User: The target is a DUF4232 domain-containing protein from Streptomyces, possibly just one domain of it: MNHLLLTVTNTGSKDCVLVDYPALRFGAAQSVPPAVEESKPQAVVTLAPGESGYASVLLFAADGSGFAGYTAKTLDVYFNVKSPSAARPSLPAKGVYVDSSISVSYWQSDMGDALAW

The starting nanobody is: QVQLVESGGGLVQAGGSLRLSCAASGRGFSDYAIGWFRQAPGKERDIVAAIDTTGTTTYYADSVKGRFTISRDNAKNTVYLQMNSLKPEDTAVYYCNAFLLLTLRVNDNSSWGQGTQVTVSS

The predicted pose of the binder on its target:
């Protein structure tokens, strides 16, 4: 299985804007996954209190075209490349396998839109 | 890790109903969100419905909302798509896919930043 869905929920009292796409660091990776530019939404993603935003991650291409694969036990998630700090969600104890073919969608306002990429 | 098998398709008259099953084998089914997709001949794959790991949060495409219901039974490692009031435009190959779900929260005191949207159009 080579797909991951990130969900972020605004639990605060103010609107929150999700800019661009998340910057992800799997394990000790020195570079972040590239975005699927075609997934850029036409309108800014703004989360009212209680609303959620979504991004999908292709961890590796199913056709085996990727290389340099490894299993990551940690993941740092930055809101975007300019975010000052990361969240560290829990991964399965076995970790997740990634390779050079990894990509990430832009933030989406609908789960279905994120899952399309 | 998880392998999925779709079943329950068939021929049905307009206005009729079908229930599709997405049965999982392998490990960790409860860690996955599941999406049902469909693809008509000559068309791109479309998302139909999705369900989170516990069944609490669901999504439906506008074209099926009110007619289709997604549900899951984690004890049986199965996700169901109940399709009612079927129309000719629902004709497609239906399949399911699994997504490892990771959940984050942001609040007013979050260090995530608020960002500033810049949109450039042509």
């Amino acid at each position: 299985m080579n797909h991951l869905l990130l969900t972020v929920t605004n639990t605060g009292s103010k609107d929150c804007v999700l800019v661009d796409y998340p910057a992800l660091r799997f394990g000790a990776a020195q570079s972040v996954p590239p975005a699927v530019e075609e997934s850029k939404p036409q309108a800014v993603v703004t989360l009212a209190p209680g609303e959620s935003g979504y991004a999908s991650v292709l961890l590796f291409a199913a056709d085996g075209s990727g290389f340099a694969g490894y299993t990551a036990k940690t993941l740092d998630v930055y809101f975007n490349v300019k975010s000052p700090s990361a969240a560290r969600p829990s991964l399965p104890a076995k970790g997740v396998y990634v390779d050079s073919s990894i990509s990430v969608s832009y933030w989406q306002s609908d789960m279905g839109d994120a899952l399309a990429w | 890790q998880v392998q999925l098998v779709e079943s329950g398709g068939g021929l049905v008259q307009a206005g009729g109903s079908l229930r599709l099953s997405c049965a999982a084998s392998g490990r960790g089914f409860s860690d996955y969100a599941i999406g049902w997709f469909r693809q008509a001949p000559g068309k791109e794959r479309d998302i139909v419905a999705a369900i989170d790991t516990t069944g609490t949060t669901t999504y439906y495409a506008d074209s099926v909302k009110g007619r289709f219901t997604i549900s899951r039974d984690n004890a049986k490692n199965t996700v169901y798509l109940q399709m009612n009031s079927l129309k000719p435009e629902d004709t497609a190959v239906y399949y399911c896919n699994a997504f490892l779900l990771l959940t984050l929260r942001v609040n007013d005191n979050s260090s995530w930043g608020q960002g500033t949207q810049v949109t450039v159009s042509s």

Where do they meet?

Reply: The binder's CDR3 runs along the target strand from H3 to N10 and reaches the loop at T11 to K14. Binder framework and CDR2 residues meet the target's G112 and L115. Numbering is sequential along each chain, with no antibody scheme. All structures and outcomes here are computed, not measured in experiments.

User: Round 1 edits the binder with L100F and L102Y. Both leucines hydrogen-bond to the target strand through their backbones. L100 touches the target's L4 and P92, and L102 its L4, L6, P89 and L91. What happens?

Reply: The pair scores below the starting design, which remains the incumbent, or best so far. The variant has no reliable pose. One or both rings may be too bulky here.

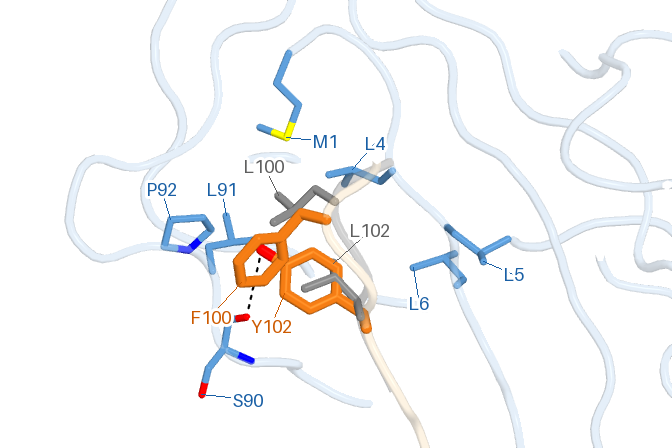
Binder edits L100F and L102Y near target L4, L6, L91 and P92, with old side chains gray, new ones orange and target residues blue. These views use one predicted model apiece and draw its polar contacts as dashes; the text counts only contacts that most of the models share.

User: Round 2 is R105Q with D108H. R105 rests on the target's T11, while D108 hydrogen-bonds to its S13 and the backbone of S13 and K14.

Reply: It comes out behind in the prediction, with its placement uncertain. Aspartate is good at accepting hydrogen bonds from a loop's backbone, and histidine may not reproduce that, though R105Q could also contribute.

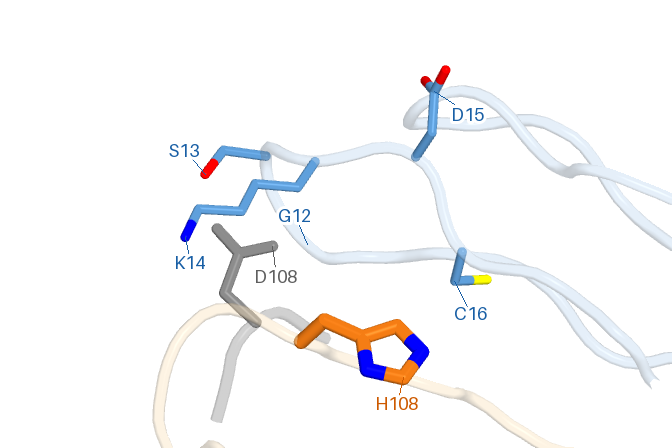
D108H beside the target loop from G12 to C16.

User: What about N107I with D108S? N107 only grazes the target's T11 and G12, and D108 holds the same loop.

Reply: This also scores below the incumbent, without a dependable pose. Since N107 contributes little contact, the lost aspartate is the likelier cause.

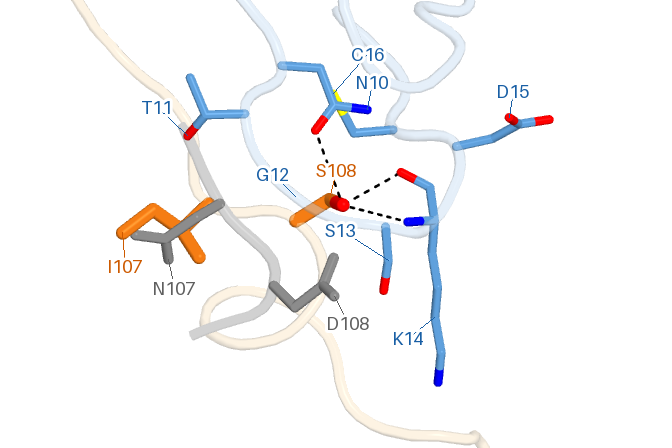
N107I and D108S near target T11, G12, S13 and K14.

User: Round 4 combines F99L and L100S. F99 lies against the target's H3 and L115, and L100 against its L4 and P92.

Reply: The variant comes out far behind in the prediction and cannot be placed reliably. Both edits shrink a hydrophobic side chain, plausibly leaving the start of the target strand poorly covered.

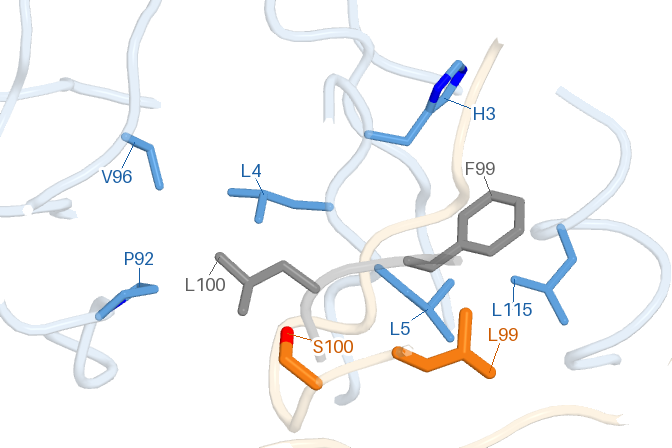
F99L and L100S with target H3, L4, P92 and L115.

User: Round 5 is A98Y and V106L. A98 touches the target's M1. V106 meets its V8, N10 and C16, with backbone bonds to T9 and T11.

Reply: The pair scores about level with the incumbent and is not kept. Y98 still touches the target's M1. L106 trades the target's N10 for F79 and adds a backbone bond to G12. Contacts come and go elsewhere too, so gains and losses may cancel.

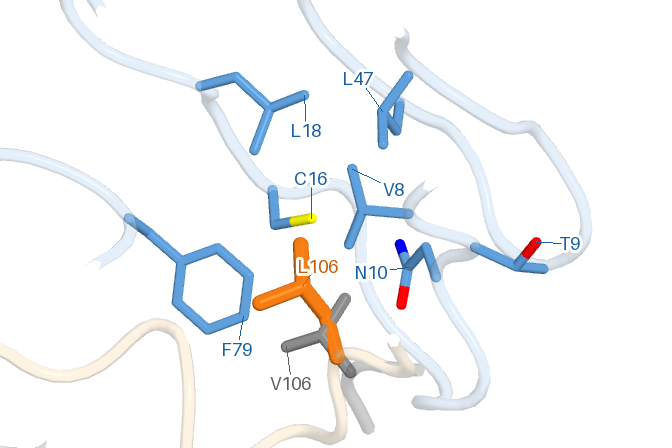
V106L among target V8, N10, C16 and F79.

User: How do L104R and S111R fare? L104 sits on the target's V8, V77 and P89, with backbone bonds to T7 and T9. Binder S111 hydrogen-bonds to the target's S85.

Reply: They score below the incumbent, and the pose is unresolved. Placing a charge on that nonpolar patch is probably costly, and the serine's bond may go as well.

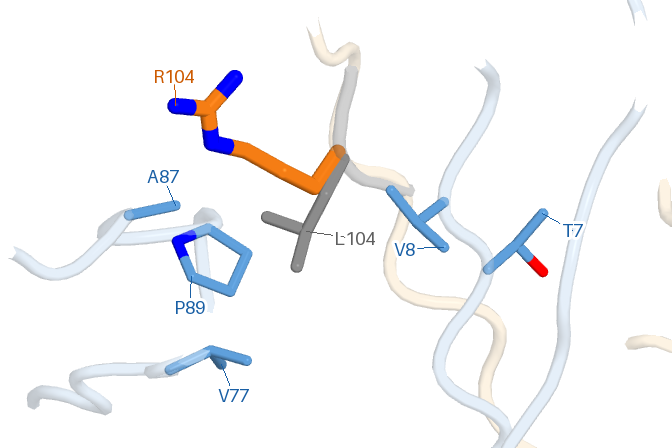
L104R near target V8, V77, A87 and P89.

User: Round 7 pairs L102Y, at the target's L4, L6, P89 and L91, with N107L, where the asparagine just brushes the target loop.

Reply: This comes out far behind in the prediction, with no trustworthy pose. Tyrosine may crowd the leucine's site, but the larger drop than in round 1 suggests that the accompanying edit matters too.

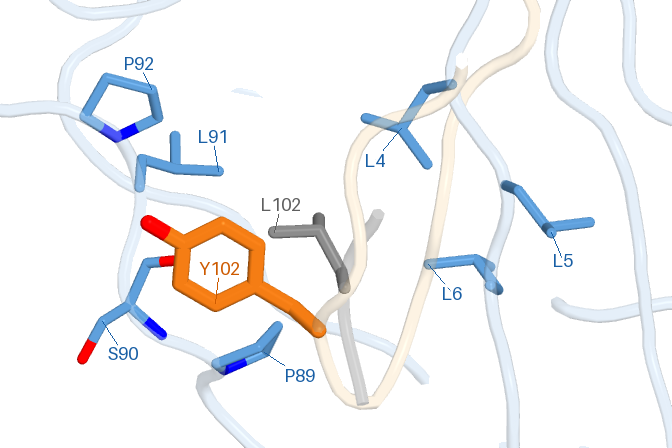
L102Y laid onto the incumbent's pose, near target L4, L6, P89 and L91.

User: And L102Y with V106L, replacing the same leucine and the valine by the target's V8, N10 and C16?

Reply: The result scores below the incumbent, again with no clear placement. V106L was tolerated alongside A98Y, so suspicion falls on the tyrosine, although it is never tested alone.

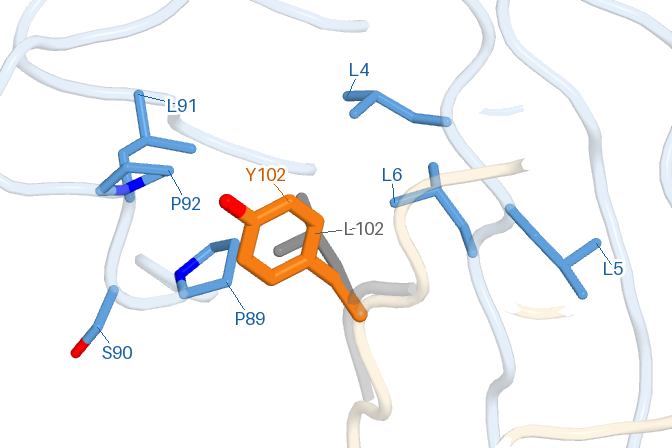
L102Y with target L4, L6, P89 and L91.

User: Round 9 is L100D and S111Q, changing the leucine on the target's L4 and P92 and the serine bonded to its S85.

Reply: It scores far below the incumbent, and no firm pose emerges. Like serine earlier, aspartate would take hydrophobic cover off that patch, and it would also bring a charge that is costly to bury.

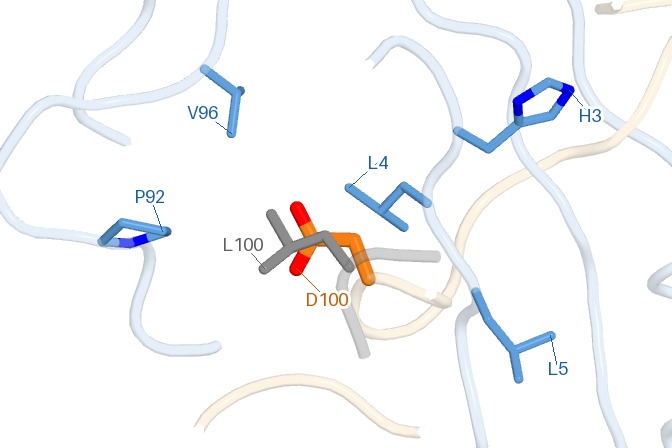
L100D laid onto the incumbent's pose, near target L4, P92 and V96.

User: Round 10 brings L102E and R105F. L102 sits among target leucines and P89, and R105 touches the target's T11.

Reply: The pair comes out behind in the prediction, its position in doubt. A carboxylate would find little to bond with among leucines, which may explain the loss. The share due to R105F is unknown.

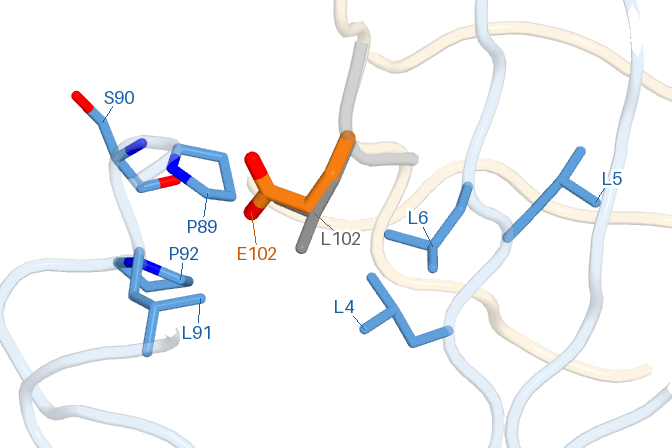
L102E near target L4, L6, P89 and L91.

User: What about Y32F and L100M? Y32, in CDR1, touches the target's M1, and L100 its L4 and P92.

Reply: The prediction is essentially a tie, and the incumbent stays. F32 keeps the M1 contact. M100 keeps the leucine's backbone bonds and packing and also reaches the target's V96, while binder L102 loses touch with target P89. Flexible, nonpolar methionine seems a fair substitute.

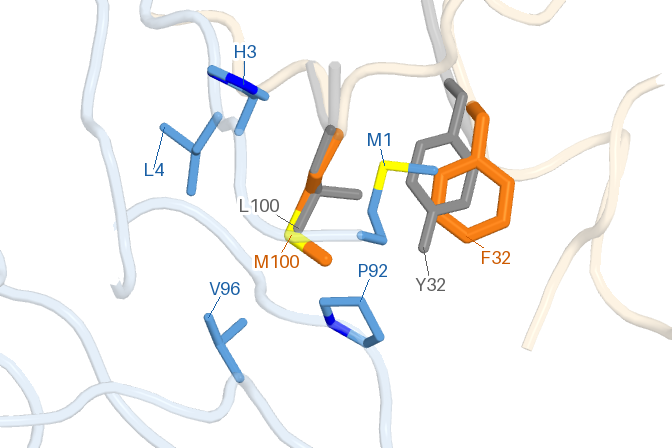
Y32F and L100M with target M1, L4, P92 and V96.

User: Round 12 is L101F and S111N. L101 rests on the target's L5, and binder S111 bonds to its S85.

Reply: This scores below the incumbent. F101 spreads over the target's L5, T7 and M111, but binder N111 loses the hydrogen bond and merely skims target P84. Binder Y59 and F99 also lose contacts around the target's G112 and L115. The ring may nudge the binder away from that helix, or the lost bond may be responsible.

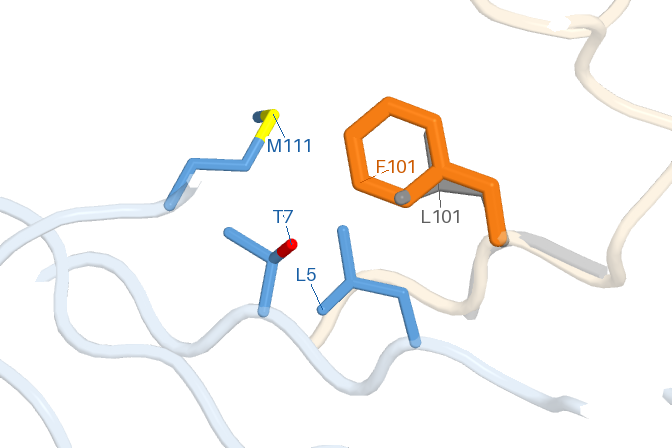
L101F against target L5, T7 and M111.

User: Round 13 joins A98Y, by the target's M1, with D108Q, where the aspartate bonds to its S13 and K14.

Reply: It comes out behind in the prediction and lacks a credible pose. A98Y was tolerated in round 5, which points to D108Q. Histidine, serine and glutamine all lack the negative charge that seems to suit this loop.

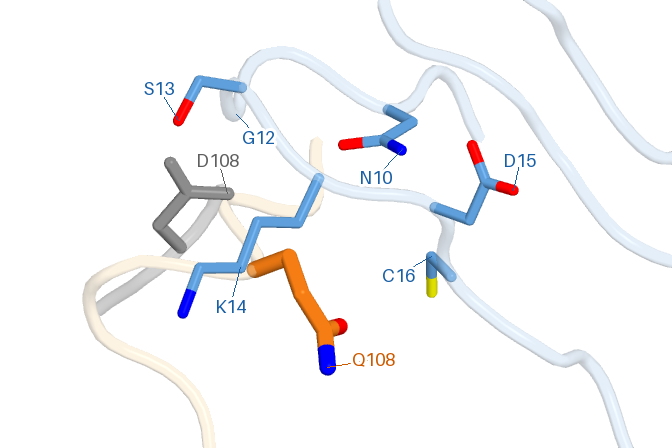
D108Q beside target G12, S13, K14 and D15.

User: How about L104S and V106P? Both original residues flank the target's V8 and bond to its backbone between T7 and T11.

Reply: They score far below the incumbent, with no convincing placement. Proline has no backbone NH to donate for strand pairing, and serine offers little hydrophobic surface, so either could do harm.

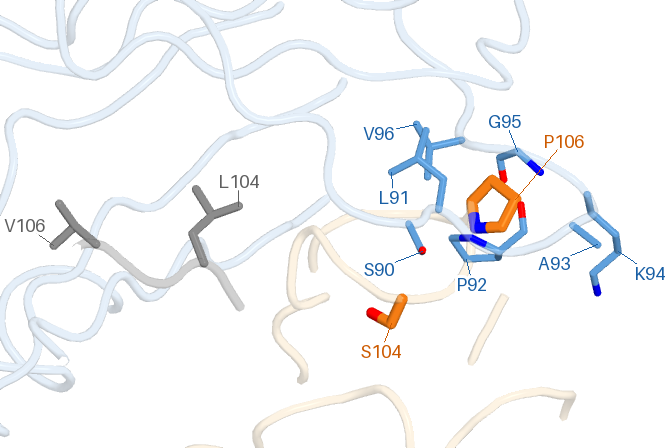
L104S and V106P laid onto the incumbent's pose, with target residues S90 to V96 drawn.

User: Round 15 is F99Y and L104F. F99 touches the target's H3 and L115, and L104 its V8, V77 and P89.

Reply: The pair comes out ahead in the prediction and becomes the incumbent. Y99 keeps its contacts, adds the target's L4 and hydrogen-bonds to the backbone of L115. F104 keeps its backbone bonds and lies against the target's T7, V8, V77 and A87. The added hydroxyl and the broader nonpolar side chain could each help, and their effects cannot be separated.

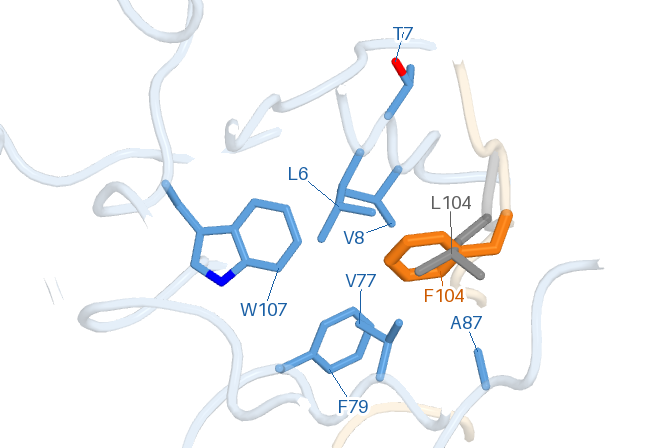
L104F among target T7, V8, V77, F79 and A87.

User: On that design, round 16 makes L100P and L101R. L100 touches the target's M1, L4 and P92, with backbone bonds to H3 and L5. L101 touches its L5.

Reply: The variant scores far below the new incumbent, and its pose is unreliable. Proline probably interrupts the strand pairing, which obscures any effect of the arginine.

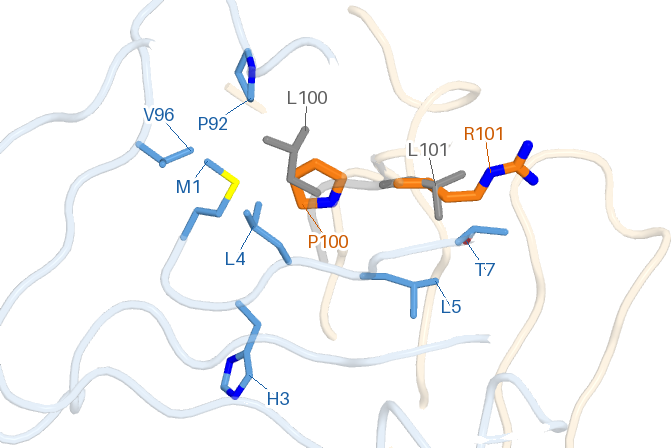
L100P and L101R near target H3, L4, L5 and P92.

User: Round 17 is L101E and L102I. L101 rests on the target's L5, and L102 on its L4, L6, P89 and L91.

Reply: This scores above the incumbent, so both edits are kept. E101 still touches the target's L5 and adds packing and a hydrogen bond with T7. I102 retains the leucine's contacts and backbone bonds. Neighboring side chains on a strand point opposite ways, which may be why glutamate fits at 101, beside a threonine, yet seems unwelcome at 102. Isoleucine's preference for strands could also contribute.

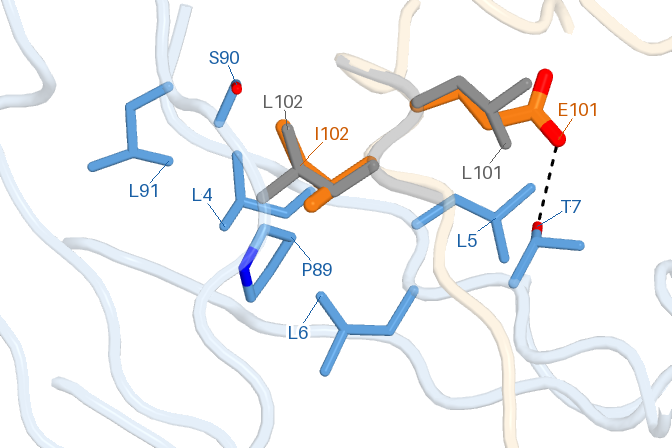
L101E and L102I with target L4, L5, L6, T7 and L91.

User: Which design is best overall?

Reply: The one carrying F99Y, L101E, L102I and L104F. It scores far above the start, though its predicted interface is only moderately confident and real binding is unknown.

Its sequence is: QVQLVESGGGLVQAGGSLRLSCAASGRGFSDYAIGWFRQAPGKERDIVAAIDTTGTTTYYADSVKGRFTISRDNAKNTVYLQMNSLKPEDTAVYYCNAYLEITFRVNDNSSWGQGTQVTVSS

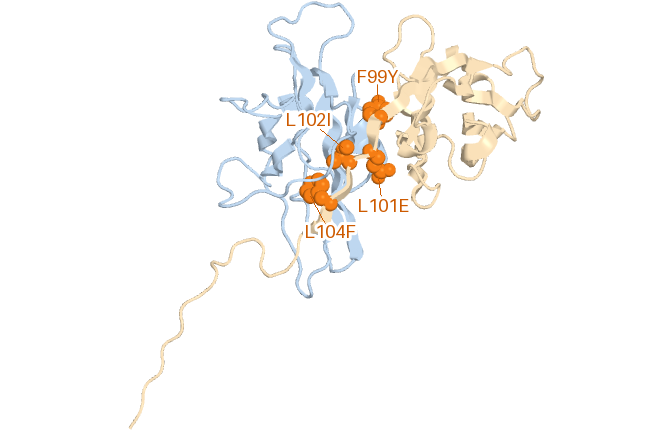
The whole final complex, with the target pale blue, the binder pale orange and side chains that differ from the start as orange spheres.

User: What does this target want from a binder?

Reply: The predictions favor a CDR3 that pairs backbone to backbone with the target from H3 to T11, through binder positions 100, 102, 104 and 106. These carry nonpolar side chains: leucine or methionine at 100, isoleucine or leucine at 102, phenylalanine or leucine at 104, and valine or leucine at 106.

Around that core, they favor hydrogen bonds from binder Y99 to the backbone of target L115, binder E101 to target T7, and binder D108 to target S13 and K14.

They disfavor proline in the paired strand, small polar or charged residues at its nonpolar positions, tyrosine at 102, and replacing binder D108 or S111. Every round changes two residues, so each single-position preference remains an inference.